# Fitting an antibody to the helices of TadD

The surface this antibody covered was mostly helical, with a short loop, a row of arginines and some hydrophobic patches. It belonged to the Flp pilus assembly protein TadD from Actinoplanes campanulatus, possibly just one domain of it.

Target sequence: MRFERHGDPSDLEEAIATGRRVVADSPVDHPDRATILANLGCALHSHAELDEAVTVHEQAVRATPPDDPDLAGRLTDLGGAFIARFQLTGARGDLRTAVRVLRKATR

Starting antibody Fv: VH: QVQLQESGPGLVQPSQSLSITCTVSGFSLTSYGVHWVRQSPGKGLEWLGVIYSWGKVVYNAAFISRLSISKDNSKSQVFFKMNSLQTNDTAIYFCVRDATEEDPNTYWGQGTLVTVSA VL: DVLMTQTPLSLPVSLGDQASISCRSSQTLVDYDGDNMLEWYLQKPGQSPKLLIYKASNRLSGVPDRFSGSGSGTDFTLKISRVEAADLGVYYCFQDQHNPETFGGGTKLEIK

The two are predicted to dock like this:
């Protein structure tokens, strides 16, 4: 479940703690692993944990089959995390990667 | 043909501001970003910042408090302003056209020497 | 800041020799797609730097094939198989993966 519409910091922190525990308890071949990672990545992004958000969204993309209808959304979320980190840090690598990832998401 | 040319004051006194204009031709500032780089005997080549084609500016944090980069797309000019110059700001200042995936080359102006001396 | 360490600082050669220049970064230069975001420049006396190699190993169009770049992660090498007079000058490595973007200290290629 994505934490997009809630602003309360304690709800977001609890969602992150729960998501980390669920990821740690899940086997790597769990059928919902990509969804679990994507939800955690969104919560981390909303909490401005941008380094971890990028890492977790990368894991979610890797866990998503190439023909999965969810792949475009997961690439979009990853690109958004790279854009957010570029806006904060100015690192050219994050901008470059965001553009490439978002192009993949559009087809 | 792609060209960049810096125009600056040459000599500046300590504590004063430096303004340099980069005039470009052979490409559009709406298609390419422009970087600023300086070269000094003490510090070698230093990247100072970039203005991207869509207007975003990213600065080297060491200079952000005293550096401003802007542009006028219609005049094909990029503007560099640095405040509170000291003698260790003496350097050759370059503007540089950014690379892209479609054109990986970078094009450098000839550079303009700025001497900071009392 | 990402430190870019070049060795040697000065490399005296005879024309026709092979030259090898090392660049080491304090952080990885690998991007998300696995590309190494490392460039090599040559600056001849009285001139601006000119790009030779991008993404660690790709020669810019017009650069002779006696120039080759290699390496990955944090360790990079530029080789010149047969040095010509036109190759003399100062070589710089450069990274644009991290902010600030940073240059190496330079390696002067000169005649013995």
């Amino acid at each position: 479940m994505r934490f997009e519409r809630h602003g309360d910091p304690s709800d977001l922190e609890e969602a992150i703690a729960t998501g980390r525990r669920v990821v740690a308890d899940s086997p790597v071949d769990h059928p919902d692993r990509a969804t679990i990672l994507a939800n955690l990545g969104c919560a981390l992004h909303s909490h401005a944990e941008l380094d971890e958000a990028v890492t977790v969204h990368e894991q979610a993309v890797r866990a998503t089959p190439p023909d999965d209808p969810d792949l475009a959304g997961r690439l979009t979320d990853l690109g958004g995390a790279f854009i957010a980190r570029f806006q904060l840090t100015g690192a050219r690598g994050d901008l470059r990667t965001a553009v490439r990832v978002l192009r993949k998401a559009t087809r | 043909q792609v060209q960049l040319q810096e125009s600056g004051p040459g000599l500046v006194q300590p504590s004063q501001s430096l303004s340099i204009t980069c005039t470009v031709s052979g490409f559009s500032l709406t298609s390419y970003g422009v970087h600023w780089v300086r070269q000094s005997p003490g510090k070698g080549l230093e990247w100072l910042g970039v203005i991207y084609s869509w207007g975003k500016v990213v600065y080297n944090a060491a200079f952000i408090s005293r550096l401003s980069i802007s542009k006028d797309n219609s005049k094909s000019q990029v503007f560099f302003k640095m405040n509170s110059l000291q003698t260790n700001d003496t350097a050759i200042y370059f503007c540089v056209r950014d690379a892209t995936e479609e054109d990986p080359n970078t094009y450098w102006g000839q550079g303009t020497l700025v001497t900071v001396s009392a | 800041d990402v430190l870019m360490t070049q060795t040697p600082l000065s490399l005296p050669v005879s024309l026709g020799d092979q030259a090898s220049i090392s660049c080491r970064s304090s952080q990885t230069l690998v991007d998300y797609d696995g590309d190494n975001m490392l460039e090599w420049y040559l600056q001849k006396p009285g001139q601006s730097p000119k790009l030779l190699i991008y993404k660690a190993s790709n020669r810019l169009s017009g650069v002779p094939d006696r120039f080759s770049g290699s390496g990955s992660g944090t360790d990079f090498t530029l080789k010149i198989s047969r040095v010509e007079a036109a190759d003399l000058g100062v070589y710089y490595c450069f990274q644009d993966q991290h902010n600030p973007e940073t240059f190496g200290g330079g390696t002067k290629l000169e005649i013995k």

Antibody residues carry HC or LC for the heavy or light chain, numbered sequentially along each; residues without a prefix are the target's. Every structure and outcome here was computed, and none has experimental backing.

## 1. LC aspartate 33 to glutamate, methionine 37 to tryptophan, glutamine 97 to aspartate

LC Asp33 formed salt bridges with Arg100 and Lys104, LC Met37 rested against Arg96, and LC Gln97 hydrogen-bonded to Arg96 and, backbone to backbone, to Gly93.

Predicted affinity rose sharply, and this mutant became the working design. LC Glu33 kept both bridges, LC Trp37 lay against Arg96, and LC Asp97 gained a salt bridge to it. An aromatic ring and an acid both suit arginine, but the credit could not be divided.

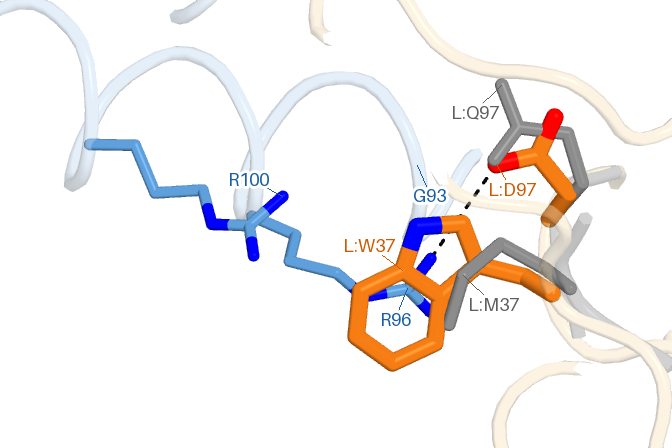
LC glutamine 97 to aspartate and methionine 37 to tryptophan by Gly93, Arg96 and Arg100, with old side chains gray, new ones orange and target residues blue. Only one of the repeated predictions is pictured each time, with dashes for its possible hydrogen bonds; the text counts only contacts that most of the models share.

## 2. LC tyrosine 32 to lysine

LC Tyr32 sat against Glu58, Leu78, Thr97 and Val101.

Against the working design, the mutant lost heavily on predicted affinity, and no reliable pose emerged. A flexible, charged chain was probably a poor substitute for a ring in this partly hydrophobic patch.

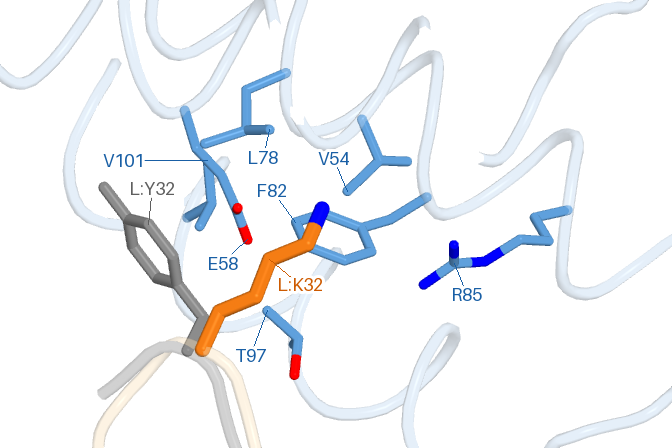
LC tyrosine 32 to lysine, overlaid on the earlier pose near Glu58, Leu78, Thr97 and Val101.

## 3. HC aspartate 98 to tryptophan

HC Asp98 made a salt bridge with Arg92.

The prediction marked this as probably a worse binder. The tryptophan only grazed Arg92, which paired with LC Asp96 instead. That new pairing apparently could not replace the old one.

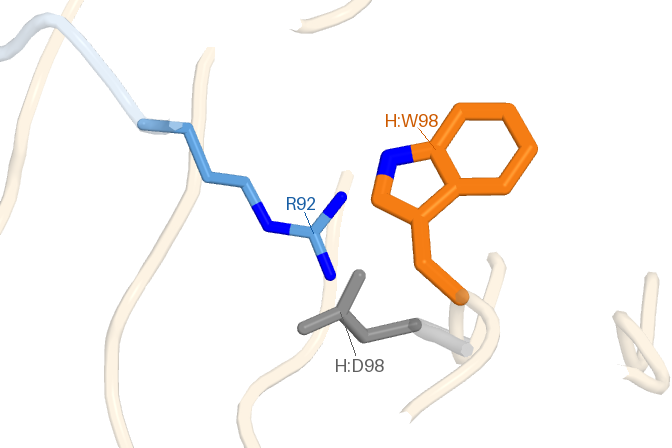
HC aspartate 98 to tryptophan beside Arg92.

## 4. HC valine 58 to leucine, HC alanine 99 to glutamine, LC lysine 55 to tyrosine

HC Val58 touched Phe86 and Gly90, the backbone of HC Ala99 hydrogen-bonded to Arg92, and LC Lys55 sat near the like-charged Arg100.

Predicted affinity fell steeply. All three side chains grew, so crowding was possible, but without a dependable pose the cause stayed open.

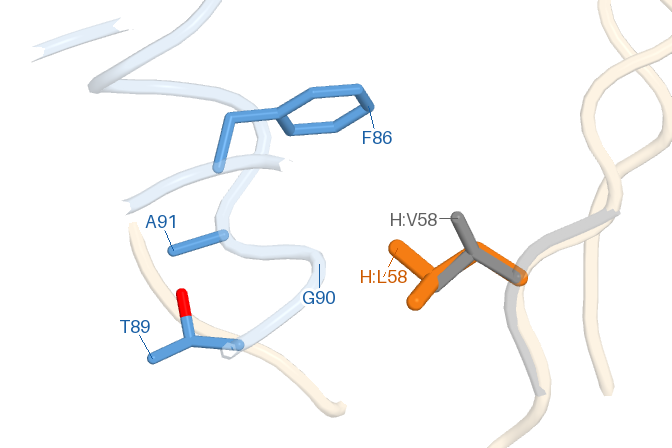
HC valine 58 to leucine, overlaid on the earlier pose near Phe86, Thr89 and Gly90.

## 5. HC tyrosine 52 to lysine

HC Tyr52 leaned on Phe86 and Leu95.

The mutant trailed the working design badly in predicted affinity and could not be placed with confidence. The swap likely cost hydrophobic contact while bringing positive charge near Arg92.

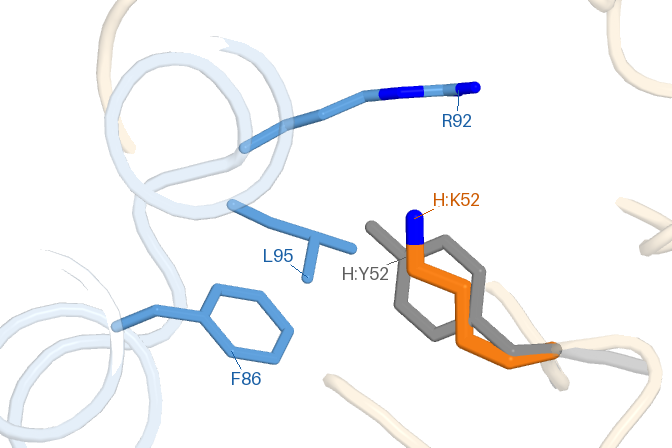
HC tyrosine 52 to lysine, overlaid on the earlier pose near Phe86, Arg92 and Leu95.

## 6. HC tyrosine 52 to alanine, LC aspartate 31 to tyrosine, LC tyrosine 32 to valine

The two tyrosines covered the patches around Phe86 and Leu78, while LC Asp31 formed a salt bridge with Arg100.

This was probably a much worse binder, by prediction, and its pose was uncertain. Losing either ring or the acid could have been responsible.

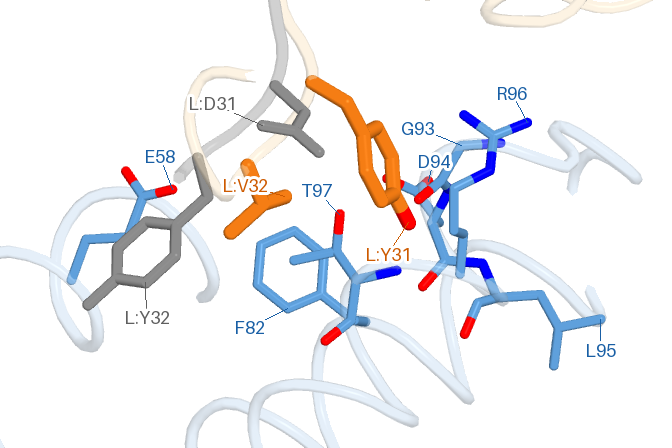
LC tyrosine 32 to valine and aspartate 31 to tyrosine, overlaid on the earlier pose near Glu58, Phe82, Arg96 and Thr97.

## 7. LC tyrosine 32 to phenylalanine

LC Tyr32 still contacted Glu58, Leu78, Thr97 and Val101.

Predicted affinity went up, and the swap was kept. The phenylalanine left Thr97 but added Val61 and Arg62. Without its hydroxyl, the ring seemingly settled better among the hydrophobic side chains.

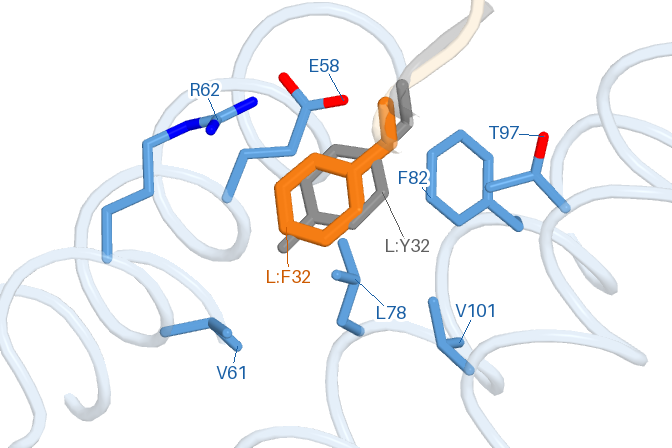
LC tyrosine 32 to phenylalanine among Glu58, Val61, Arg62, Leu78 and Val101.

## 8. HC aspartate 98 to glutamate, HC glutamate 101 to glutamine, LC phenylalanine 32 to leucine

HC Asp98 paired with Arg92, and HC Glu101 with Arg100 and Arg103. LC Phe32 occupied the Leu78 patch.

Against the working design, the mutant lost by a wide margin on predicted affinity. All three salt bridges vanished, and LC Leu32 reached only Glu58 and Phe82. Arg92 found other partners, which apparently did not offset the combined losses.

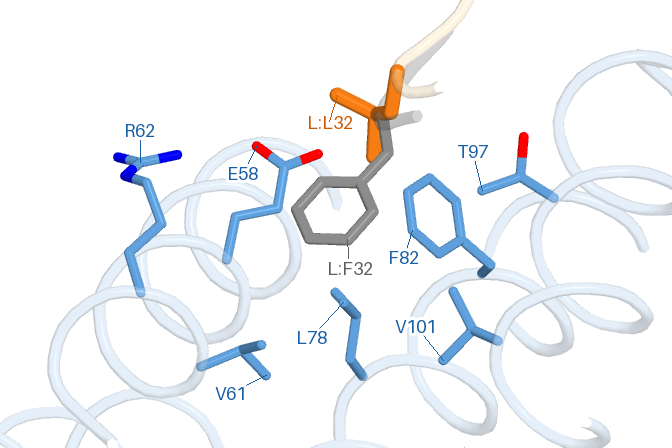
LC phenylalanine 32 to leucine near Glu58, Leu78, Phe82 and Val101.

## 9. HC histidine 35 to leucine

HC His35 hydrogen-bonded to Arg92.

The change was predicted to be roughly neutral and was not kept. Leucine hardly reached Arg92, but the arginine gained contacts with HC Tyr52 and LC Glu101 and a salt bridge with LC Asp96, which may have compensated.

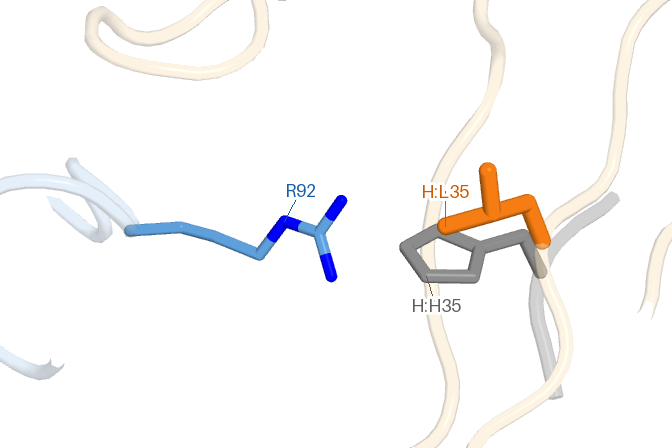
HC histidine 35 to leucine beside Arg92.

## 10. LC aspartate 97 to asparagine

LC Asp97 had a salt bridge to Arg96 and a backbone hydrogen bond to Gly93.

Predicted affinity stayed about the same, and the aspartate remained. Asparagine preserved the backbone bond and hydrogen-bonded to Arg96. A polar partner seemed sufficient, suggesting that this charge was not the main source of the first mutant's gain.

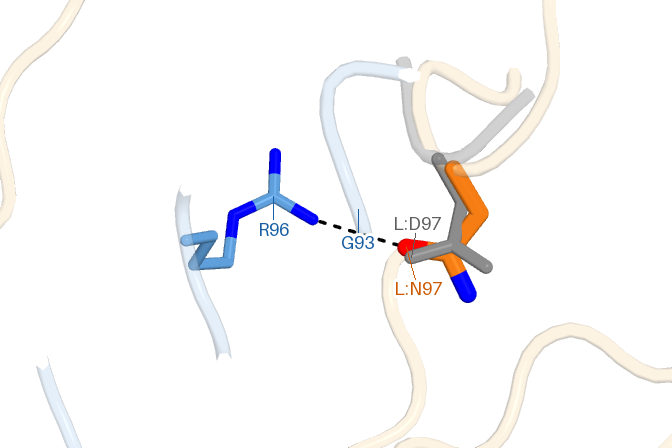
LC aspartate 97 to asparagine beside Gly93 and Arg96.

## 11. HC lysine 56 to threonine, LC glutamate 33 to glutamine, LC asparagine 99 to methionine

HC Lys56 lay against Phe86, and LC Glu33 paired with Lys104. LC Asn99 touched Gly90 and hydrogen-bonded to the backbone of Thr89.

The mutant fell far behind the working design in predicted affinity, with no trustworthy pose. Methionine's side chain cannot donate asparagine's hydrogen bond, though either of the other swaps could have contributed.

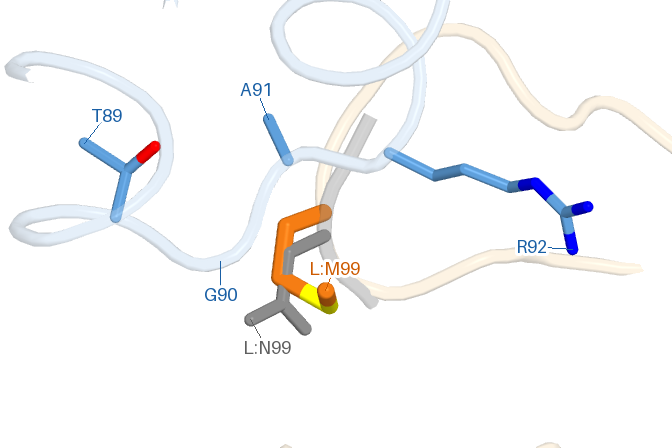
LC asparagine 99 to methionine, overlaid on the earlier pose near Thr89, Gly90 and Ala91.

## 12. LC glutamate 33 to phenylalanine

LC Glu33 formed a salt bridge with Lys104.

The prediction pointed to a better binder, and the swap joined the working design. The ring spread across Thr97, Arg100 and Val101, and LC Lys55 no longer sat close to Arg100. Covering this stretch of helix was probably worth more than the lost bridge.

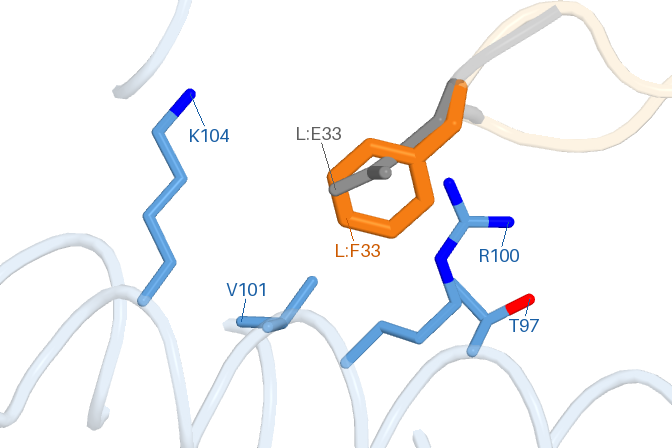
LC glutamate 33 to phenylalanine near Thr97, Arg100, Val101 and Lys104.

## 13. HC alanine 99 to proline

HC Ala99 hydrogen-bonded to Arg92 through its backbone.

Predicted affinity was essentially unchanged, so alanine stayed. The bond survived, presumably because it used the backbone carbonyl, which proline retains.

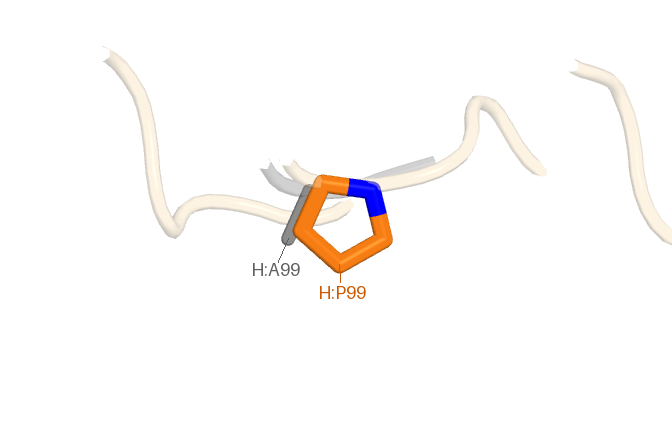
HC alanine 99 to proline, with no target residue close enough to draw.

## 14. LC phenylalanine 32 to tryptophan, tryptophan 37 to tyrosine, asparagine 99 to serine

LC Phe32 filled the Leu78 patch, its contacts including a backbone hydrogen bond with Arg62. LC Trp37 covered Arg96, and LC Asn99 held Thr89 and Gly90.

Against the working design, the mutant lost on predicted affinity. LC Tyr37 still met Arg96, but LC Trp32 lost Arg62, LC Ser99 only brushed the loop, and LC Phe33 left Thr97. An oversized ring or an undersized serine could explain the decline.

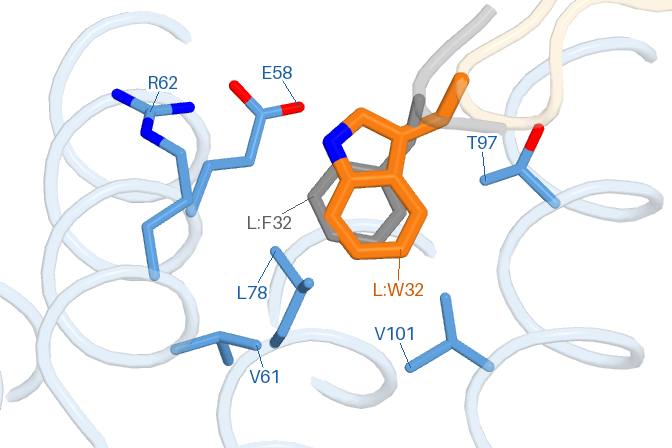
LC phenylalanine 32 to tryptophan among Glu58, Val61, Arg62, Leu78 and Val101.

## 15. LC tryptophan 37 to tyrosine

LC Trp37 rested against Arg96.

Alone, this swap was predicted to be about neutral, and tryptophan stayed. Tyrosine kept the contact and added a hydrogen bond to Arg100, while LC Phe32 lost Val101 and LC Phe33 lost Thr97. The previous mutant's decline therefore probably involved its other swaps.

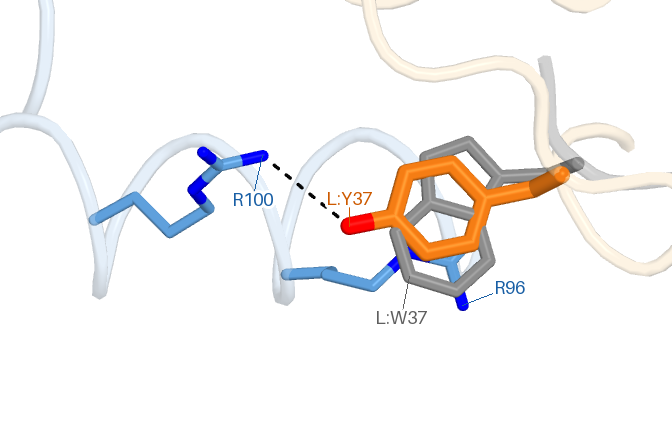
LC tryptophan 37 to tyrosine beside Arg96 and Arg100.

## 16. LC phenylalanine 33 to aspartate, tryptophan 37 to methionine, asparagine 99 to serine

LC Phe33 covered Thr97, Arg100 and Val101, LC Trp37 met Arg96, and LC Asn99 bonded to the backbone of Thr89.

Predicted affinity dropped sharply, and no convincing pose was found. Removing two rings and shortening the loop's partner probably gave up too much at once.

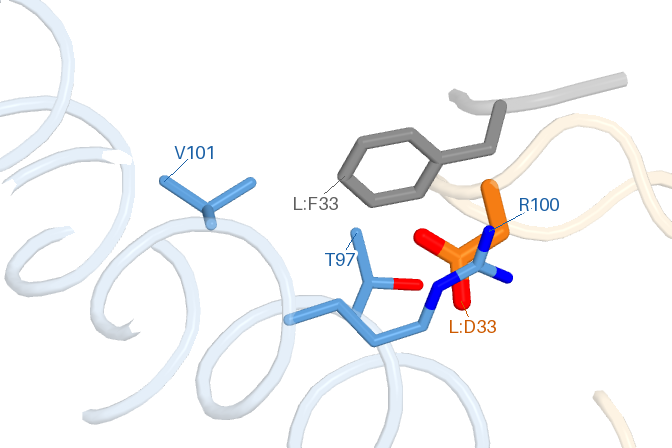
LC phenylalanine 33 to aspartate, overlaid on the earlier pose near Thr97, Arg100 and Val101.

## What this surface wanted

The best design was mutant 12: VH: QVQLQESGPGLVQPSQSLSITCTVSGFSLTSYGVHWVRQSPGKGLEWLGVIYSWGKVVYNAAFISRLSISKDNSKSQVFFKMNSLQTNDTAIYFCVRDATEEDPNTYWGQGTLVTVSA VL: DVLMTQTPLSLPVSLGDQASISCRSSQTLVDFFGDNWLEWYLQKPGQSPKLLIYKASNRLSGVPDRFSGSGSGTDFTLKISRVEAADLGVYYCFQDDHNPETFGGGTKLEIK

It differed from the start at LC Phe32, Phe33, Trp37 and Asp97, and was predicted to bind far better, with a confidently modelled interface.

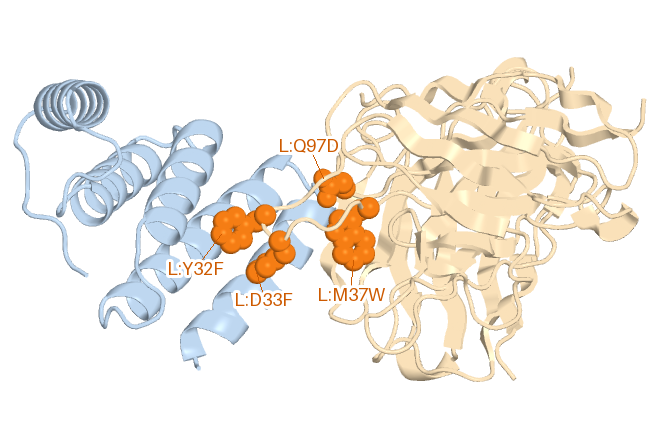
The final complex, with the target pale blue, the antibody pale orange and side chains changed from the start as orange spheres.

The predictions favored rings on the helices: phenylalanine at LC 32 against Val61, Leu78 and Val101, another at LC 33 across Thr97 and Arg100, tryptophan or tyrosine at LC 37 on Arg96, and HC Tyr52 on Phe86.

They also favored polar partners for the arginines, with HC Asp98 at Arg92 and aspartate or asparagine at LC 97 for Arg96. LC Asp31, Asp35 and Asp96 and HC Glu101 supplied further salt bridges, and LC Asn99 held the loop, though none of these was tested alone.

The clearest things to avoid, by these predictions, were lysine in place of the ring at LC 32 or HC 52, and a bulky aromatic in place of the acid at HC 98.